# Nanobody mutants against an Alistipes RteC domain-containing protein

The target is an RteC domain-containing protein from Alistipes.

Target sequence: MNIQKKTAHTSPCPNYDLIIALLDIEIEMCAFYISEQDRKPEKEPCNKRSKNVHWTDQLSDLVEFAYGIVAKRSVDEGRALLKDIIKTLEEAFNVNLSNYTHIFYAIRNRQGDRAVYLKELHDALNAKMDSMDK

Starting nanobody, numbered sequentially along the chain: ELQLVESGGGLVQAGGSLTVSCAASGFPLEYYSMGWSRQAPGKERELVAGIDDNGETYYADTVKGRFTISRDNAKNTLYLQMNSLKPEDTAMYYCARLLRAHRLSVSPVSYWGQGTQVTVSG

Computed backbone of the complex, before any changes:
Amino acid sequence: MNIQKKTAHTSPCPNYDLIIALLDIEIEMCAFYISEQDRKPEKEPCNKRSKNVHWTDQLSDLVEFAYGIVAKRSVDEGRALLKDIIKTLEEAFNVNLSNYTHIFYAIRNRQGDRAVYLKELHDALNAKMDSMDK
Amino acid sequence: ELQLVESGGGLVQAGGSLTVSCAASGFPLEYYSMGWSRQAPGKERELVAGIDDNGETYYADTVKGRFTISRDNAKNTLYLQMNSLKPEDTAMYYCARLLRAHRLSVSPVSYWGQGTQVTVSG
């Protein structure tokens, strides 16, 4: 008889704290009604947010972000392994990044600026803040 | 070492269909944004279709609903299926490796092929 344990927060589910931090940009827009349109109560024991968001940009954009935060040592005081960050992003955004090393090779072979998505992200965030300051 | 070779152009009647293809060598096209550009006589080159490394496709308004971009990763080949062709579609069609597939009007193009001529009469 399994002892009732009502919680999976000790399970090896993805690190949602990182995912939530990455998603805070959307909060102001529509946090309240985002994904309730068909919320059939699907009781999955461990998965709890995998159906809410999907990555719809280029795969290289997400791979560039992953390599960037590893290079900046932003996760686990720089100890995080790239493969674990990639897996976390796959689960958070419902996307397949299994070929991420090939994708990163493509990023490295760009002409001109190579970290294009990170620059676009930086500029978009600044533009949003500028518009909110008006 | 990087090459893009287009083929399949030709003469076709207005309302007809044609597929052009682009064989890529020197890189696996599935990990890049790819697209089709065209240049009509006396006009500037314009990107008309793109496909990104996530498989999402994008089209210029002038061809949306008539053109379909696709790729075969096993053959390392990009395709453009053109239906309901009009005389204004007459142009040299170029395969391109893109930085951005979704911003067709402003996307930098890293590499071009030699082009294949599509002529629509009628």

All structures and binding outcomes here are computed, and none has been checked by experiment.

## 1. Pro108Tyr

The binder's Pro108, in CDR3, has no steady contact with the target. What happens with tyrosine there?

Prediction: The mutant is a far poorer predicted binder than the starting design, which remains the running best. No reliable bound arrangement emerges, so contacts cannot explain the drop in this sequence.

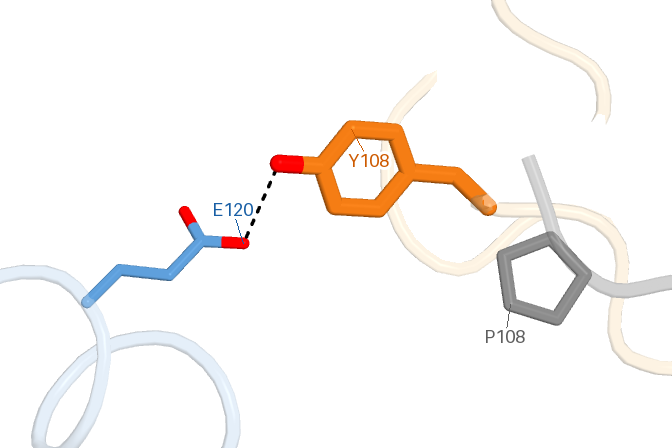
Pro108Tyr near target Glu120, with the old side chain in gray, the new one in orange and the target in blue. Throughout, dashed lines are the polar contacts of just the one model drawn; the discussion ignores those that don't recur across predictions.

## 2. Asn54Arg, Leu99Asn and Arg100His

Binder Asn54 in CDR2 rests against target Leu59. In CDR3, Leu99 touches target Arg110 and Val116, while Arg100 forms salt bridges with target Asp61 and Glu120. How does replacing all three fare?

Prediction: This is a poorer predicted binder, and its placement on the target is uncertain. Histidine is short and mostly neutral, so it probably cannot replace arginine between two acids, but the three effects cannot be separated.

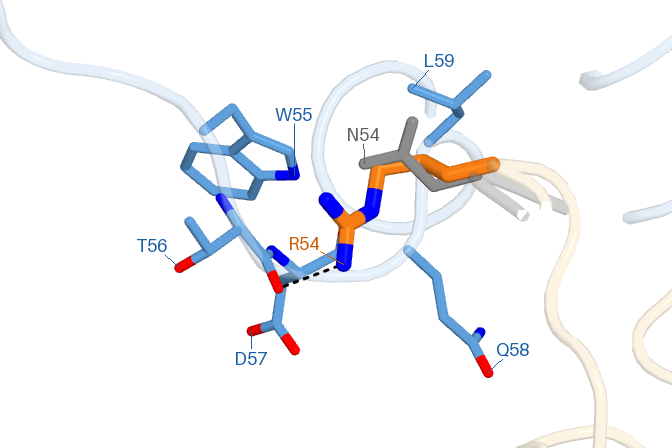
Asn54Arg with target residues Trp55 through Leu59.

## 3. Leu99Tyr

Can tyrosine stand in for the binder's Leu99, which lies against target Arg110 and Val116?

Prediction: The swap gives a far poorer predicted binder with no dependable pose. The site may suit leucine's compact, branched hydrocarbon better than a long, rigid ring with a polar tip.

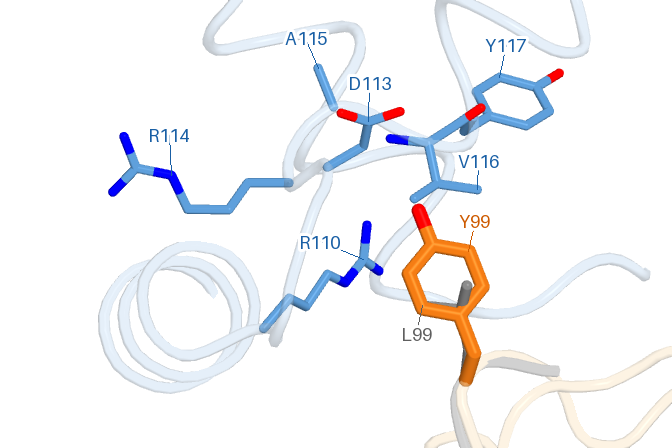
Leu99Tyr overlaid on the earlier pose, with target Arg110, Val116 and Tyr117.

## 4. Tyr31Thr, Asn54Glu and Leu99Met

Binder Tyr31 in CDR1 touches target Asn99 and His102. What if it changes along with the binder's Asn54, beside target Leu59, and its Leu99, beside target Arg110 and Val116?

Prediction: A much poorer predicted binder results, and it cannot be placed with confidence. Threonine offers less surface than tyrosine, glutamate adds charge beside a leucine, and methionine is more flexible than leucine. Any of these could contribute.

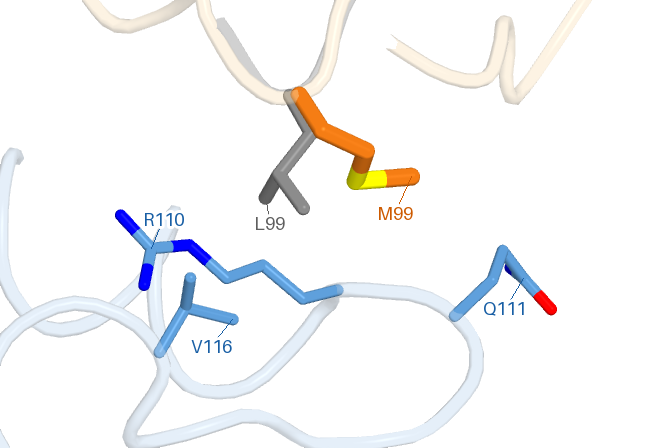
Leu99Met overlaid on the earlier pose, with target Arg110, Gln111 and Val116.

## 5. Leu29Ile, His102Ser and Ser110Asp

The binder's Leu29 in CDR1 and His102 in CDR3 make no lasting target contact, and its Ser110 in CDR3 only grazes target Gln111. What do these three mutations do together?

Prediction: The mutant is a far better predicted binder and becomes the running best, so all three mutations carry forward. Binder Asp110 lies against target Arg110 and Gln111 and hydrogen-bonds to the latter's backbone, while Ile29 and Ser102 still lack steady contacts.

The pose also shifts. Binder Arg97 gains a hydrogen bond to the backbone of target Asn109, binder Arg100 adds a salt bridge to target Asp57, and binder Leu99 loses touch with target Val116. A carboxylate that accepts a backbone hydrogen bond beside an arginine is a plausible source of the gain, though no mutant isolates it.

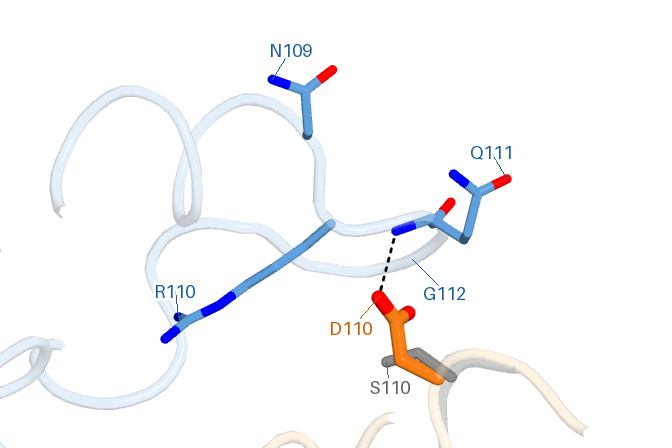
Ser110Asp with target Asn109 through Gly112, the old binder overlaid on the new pose.

## 6. Tyr32Ala

In CDR1, binder Tyr32 sits against target Ala106. What follows from trimming it to alanine?

Prediction: Compared with the running best, this is a poorer predicted binder. Ala32 has no steady contact, and the pose moves. Binder Tyr31, Asp53 and Arg97 gain hydrogen bonds to target His102, Ser60 and Asn109, respectively, but these apparently do not make up for the missing ring.

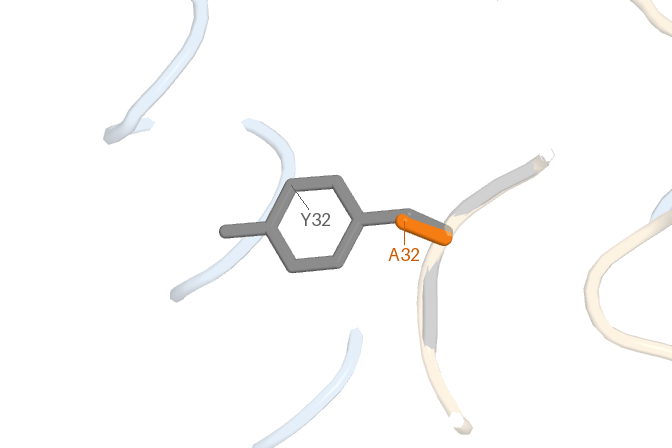
Tyr32Ala, the old binder overlaid on the new pose, with no target residue near enough to draw.

## 7. Tyr31Arg, Asn54Ile and Glu56Ser

In the running best, binder Tyr31 touches target Asn99, His102 and Ile103, binder Asn54 meets target Leu59, and Glu56 in CDR2 has no steady partner. How does this triple mutant compare?

Prediction: It is a far poorer predicted binder, without a trustworthy pose. Flexible, charged arginine may cover the target helix less well than a tyrosine ring, although the CDR2 mutations could also be responsible.

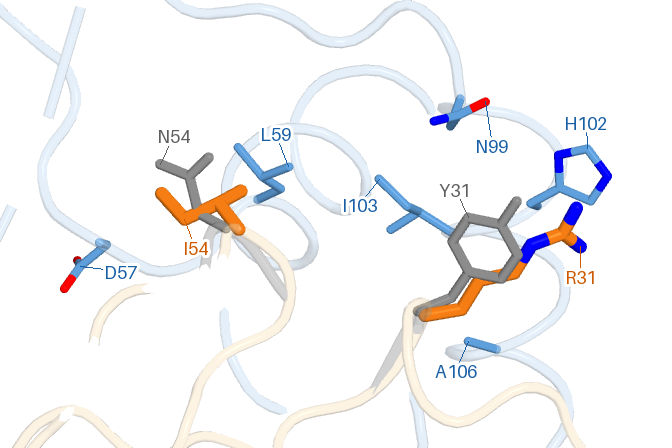
Tyr31Arg and Asn54Ile overlaid on the earlier pose, with target Leu59, Asn99, His102 and Ile103.

## 8. Ser33His

Binder Ser33 in CDR1 hydrogen-bonds to target Gln58. What does histidine do in its place?

Prediction: Histidine makes this a much poorer predicted binder. His33 leans on target Gln58 and hydrogen-bonds to target Ser60 instead. In the shifted pose, binder Asp52 and Asp53 lose their packing against target Gln58, and binder Tyr31 trades contact with target Asn99 for a hydrogen bond to target His102. Although the backbones of binder Ala101 and Ser102 gain hydrogen bonds to target Gln58, the larger side chain seems to disturb a close fit around that glutamine.

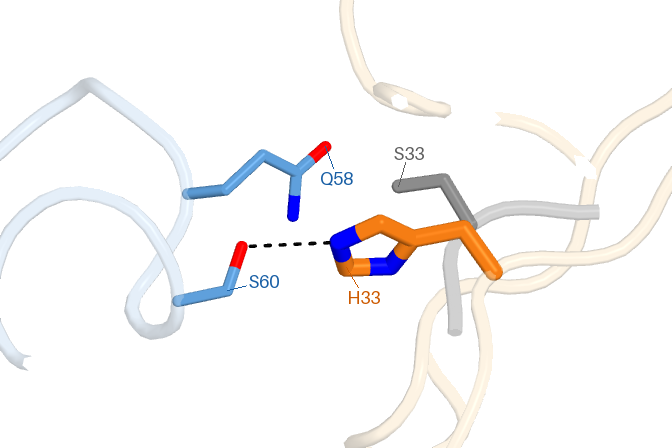
Ser33His with target Gln58 and Ser60.

## 9. Glu56Asp, Arg97Ile and Asp110His

Binder Glu56 has no regular contact, and Arg97 in CDR3 bonds to the backbone of target Asn109. Binder Asp110 touches target Arg110 and bonds to the backbone of target Gln111. What comes of changing all three?

Prediction: The outcome is a far poorer predicted binder whose position is unresolved. Isoleucine's side chain cannot donate a hydrogen bond, and histidine removes a negative charge beside target Arg110. Either loss could matter, and Glu56Asp cannot be excluded.

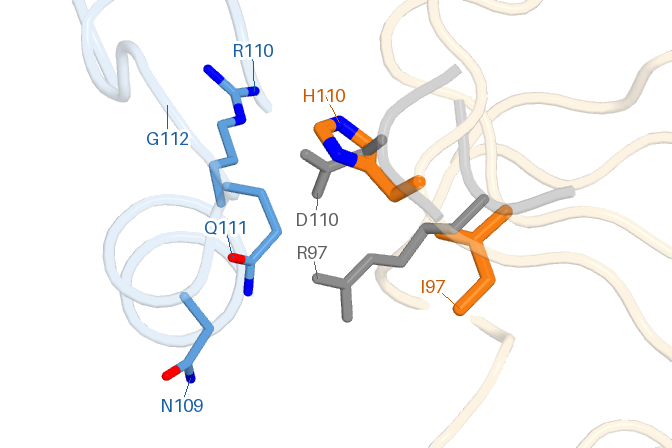
Asp110His and Arg97Ile with target Asn109 through Gly112.

## 10. Tyr31Ser

What if the only change is serine for binder Tyr31, which covers target Asn99, His102 and Ile103?

Prediction: This mutation alone yields a far poorer predicted binder, with no reliable placement. The broad ring probably supplies packing against the helix that serine cannot, which also fits the mutants carrying threonine or arginine here.

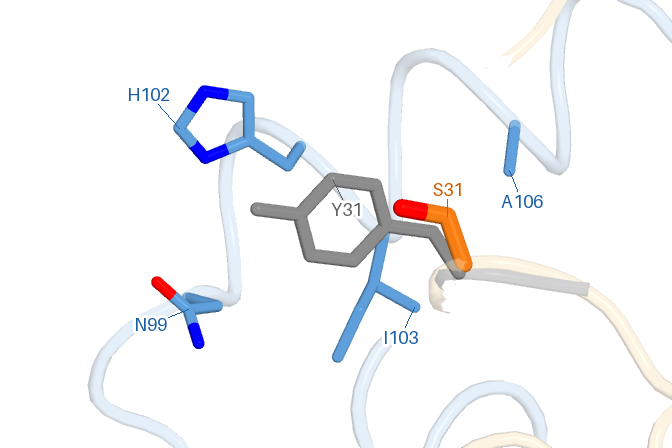
Tyr31Ser overlaid on the earlier pose, with target Asn99, His102, Ile103 and Ala106.

## 11. Val106Ile

Binder Val106 in CDR3 makes no persistent target contact. Does the slightly larger isoleucine change anything?

Prediction: The mutant is a comparable predicted binder, and the running best keeps valine. Ile106 also lacks steady contact, so the extra carbon probably adds nothing to the interface.

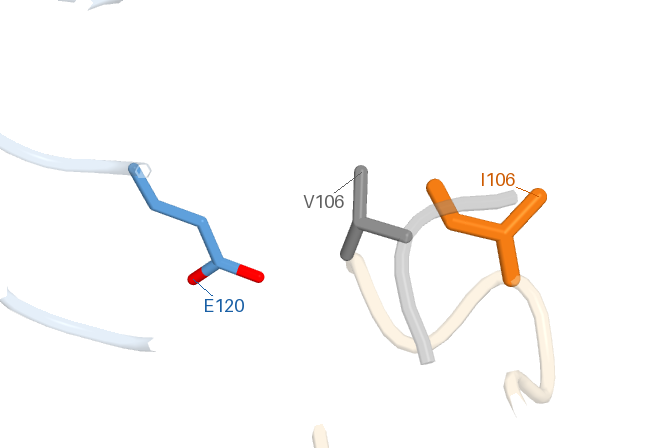
Val106Ile with target Glu120.

## 12. Asp53Gly, Asn54Ser and Leu99Val

Binder Asp53 in CDR2 touches target Gln58 and Leu59 and hydrogen-bonds to the backbone of target Leu59 and Ser60. Binder Asn54 also meets target Leu59, while binder Leu99 touches target Arg110 and bonds through its backbone to target Gln58. How do three smaller residues fare?

Prediction: Together they make a much poorer predicted binder with an uncertain pose. Glycine has no side chain to bond with the target backbone, and serine and valine may not reach their partners. The share of each is unknown.

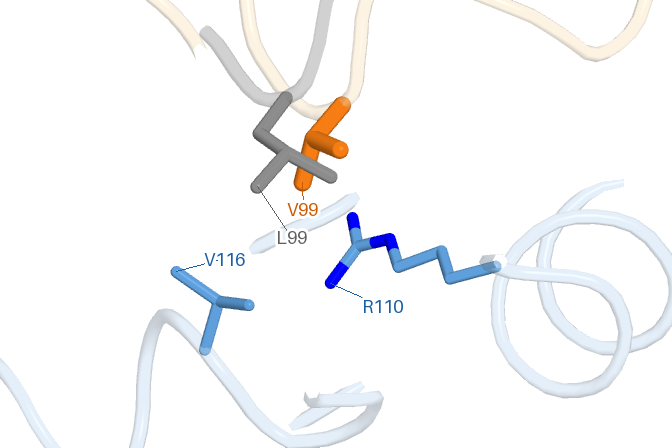
Leu99Val with target Arg110 and Val116.

## 13. Tyr32Ile

Can isoleucine take over from binder Tyr32 against target Ala106?

Prediction: This mutant is a far poorer predicted binder and finds no convincing position. Taken with the alanine result, this suggests that the site favors tyrosine's flat ring over a merely hydrophobic side chain.

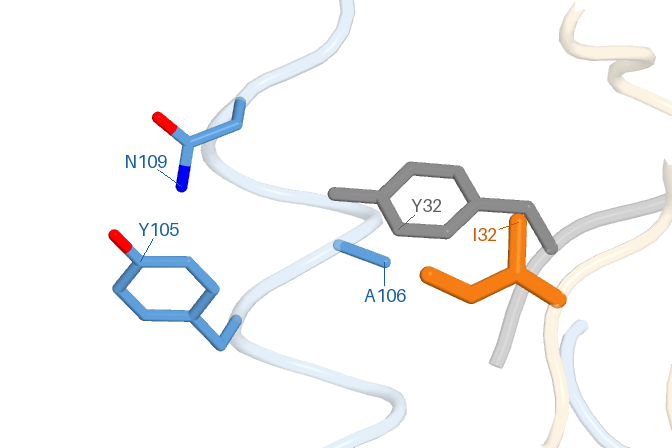
Tyr32Ile with target Tyr105, Ala106 and Asn109.

## 14. Val106Thr

What happens when binder Val106, which has no steady target partner, becomes the similarly shaped but polar threonine?

Prediction: As a predicted binder it is about level with the running best, which stays unchanged. Thr106 makes no lasting contact either, which may be why both substitutions here are tolerated.

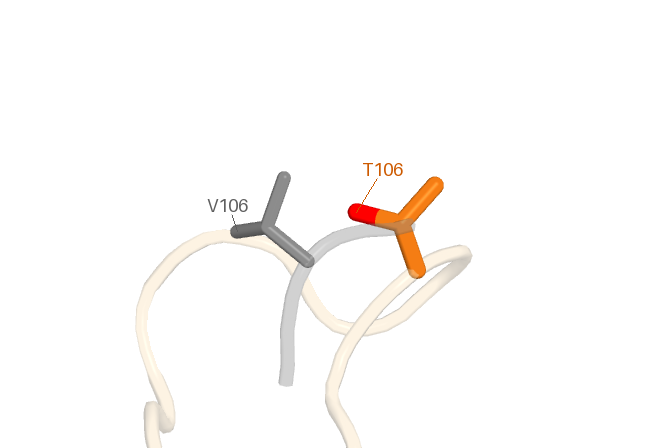
Val106Thr, the old binder overlaid on the new pose, with no target residue near enough to draw.

## 15. Pro108Tyr

Binder Pro108 still has no steady target contact. What does tyrosine do there alongside Leu29Ile, His102Ser and Ser110Asp?

Prediction: The mutant is a better predicted binder and becomes the running best. Tyr108 rests against target Glu120 and hydrogen-bonds to it. Binder Leu99 regains target Val116, while binder Arg100 gives up its salt bridge to target Asp57.

A tyrosine hydroxyl is a good donor for a carboxylate, which may explain the gain. The same mutation is strongly unfavorable in the starting design, so its value depends on the surrounding sequence, perhaps because the three earlier mutations reposition CDR3.

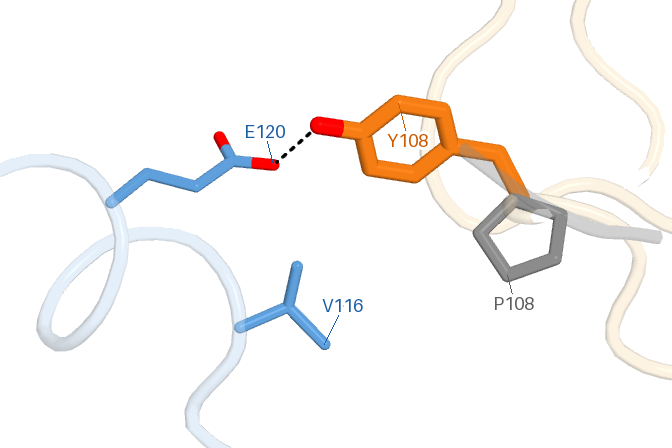
Pro108Tyr with target Val116 and Glu120.

## Which design ranks highest?

Mutant 15, carrying Leu29Ile, His102Ser, Pro108Tyr and Ser110Asp, is a far better predicted binder than the start and has a confidently modelled interface.

Final sequence: ELQLVESGGGLVQAGGSLTVSCAASGFPIEYYSMGWSRQAPGKERELVAGIDDNGETYYADTVKGRFTISRDNAKNTLYLQMNSLKPEDTAMYYCARLLRASRLSVSYVDYWGQGTQVTVSG

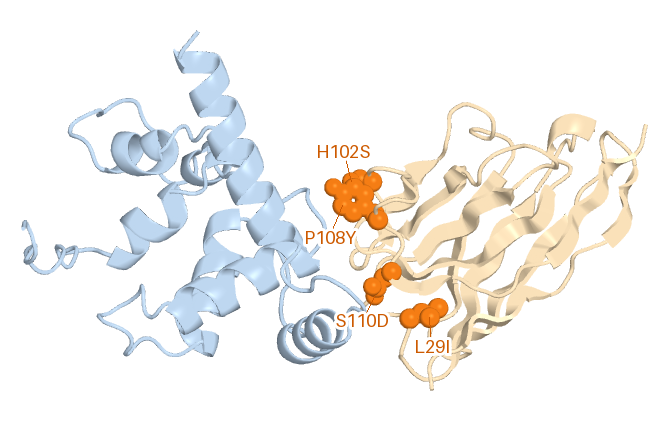
The final complex, with the target in pale blue, the binder in pale orange and side chains that differ from the start as orange spheres.

## What does this target want from a binder?

The predictions favor tyrosines at binder positions 31 and 32, against the target helix bearing His102 and Ala106, and a small hydrogen-bonding residue at 33 for target Gln58. The best design also keeps Asp52, Asp53 and Asn54 along target Gln58 to Ser60, though none is tested alone.

In CDR3, they favor leucine at 99 against target Arg110 and Val116. Charged residues surround it, supported by contacts and combined mutations: binder Arg100 pairs with target Asp61 and Glu120, while binder Arg97 and Asp110 bond to the backbone of target Asn109 and Gln111. Tyrosine at 108 adds a bond to target Glu120, but is favored only in the design that already has Ile29, Ser102 and Asp110.

Binder position 106 tolerates conservative changes. The predictions argue against removing either CDR1 tyrosine ring or putting a bulky ring at position 33 or 99.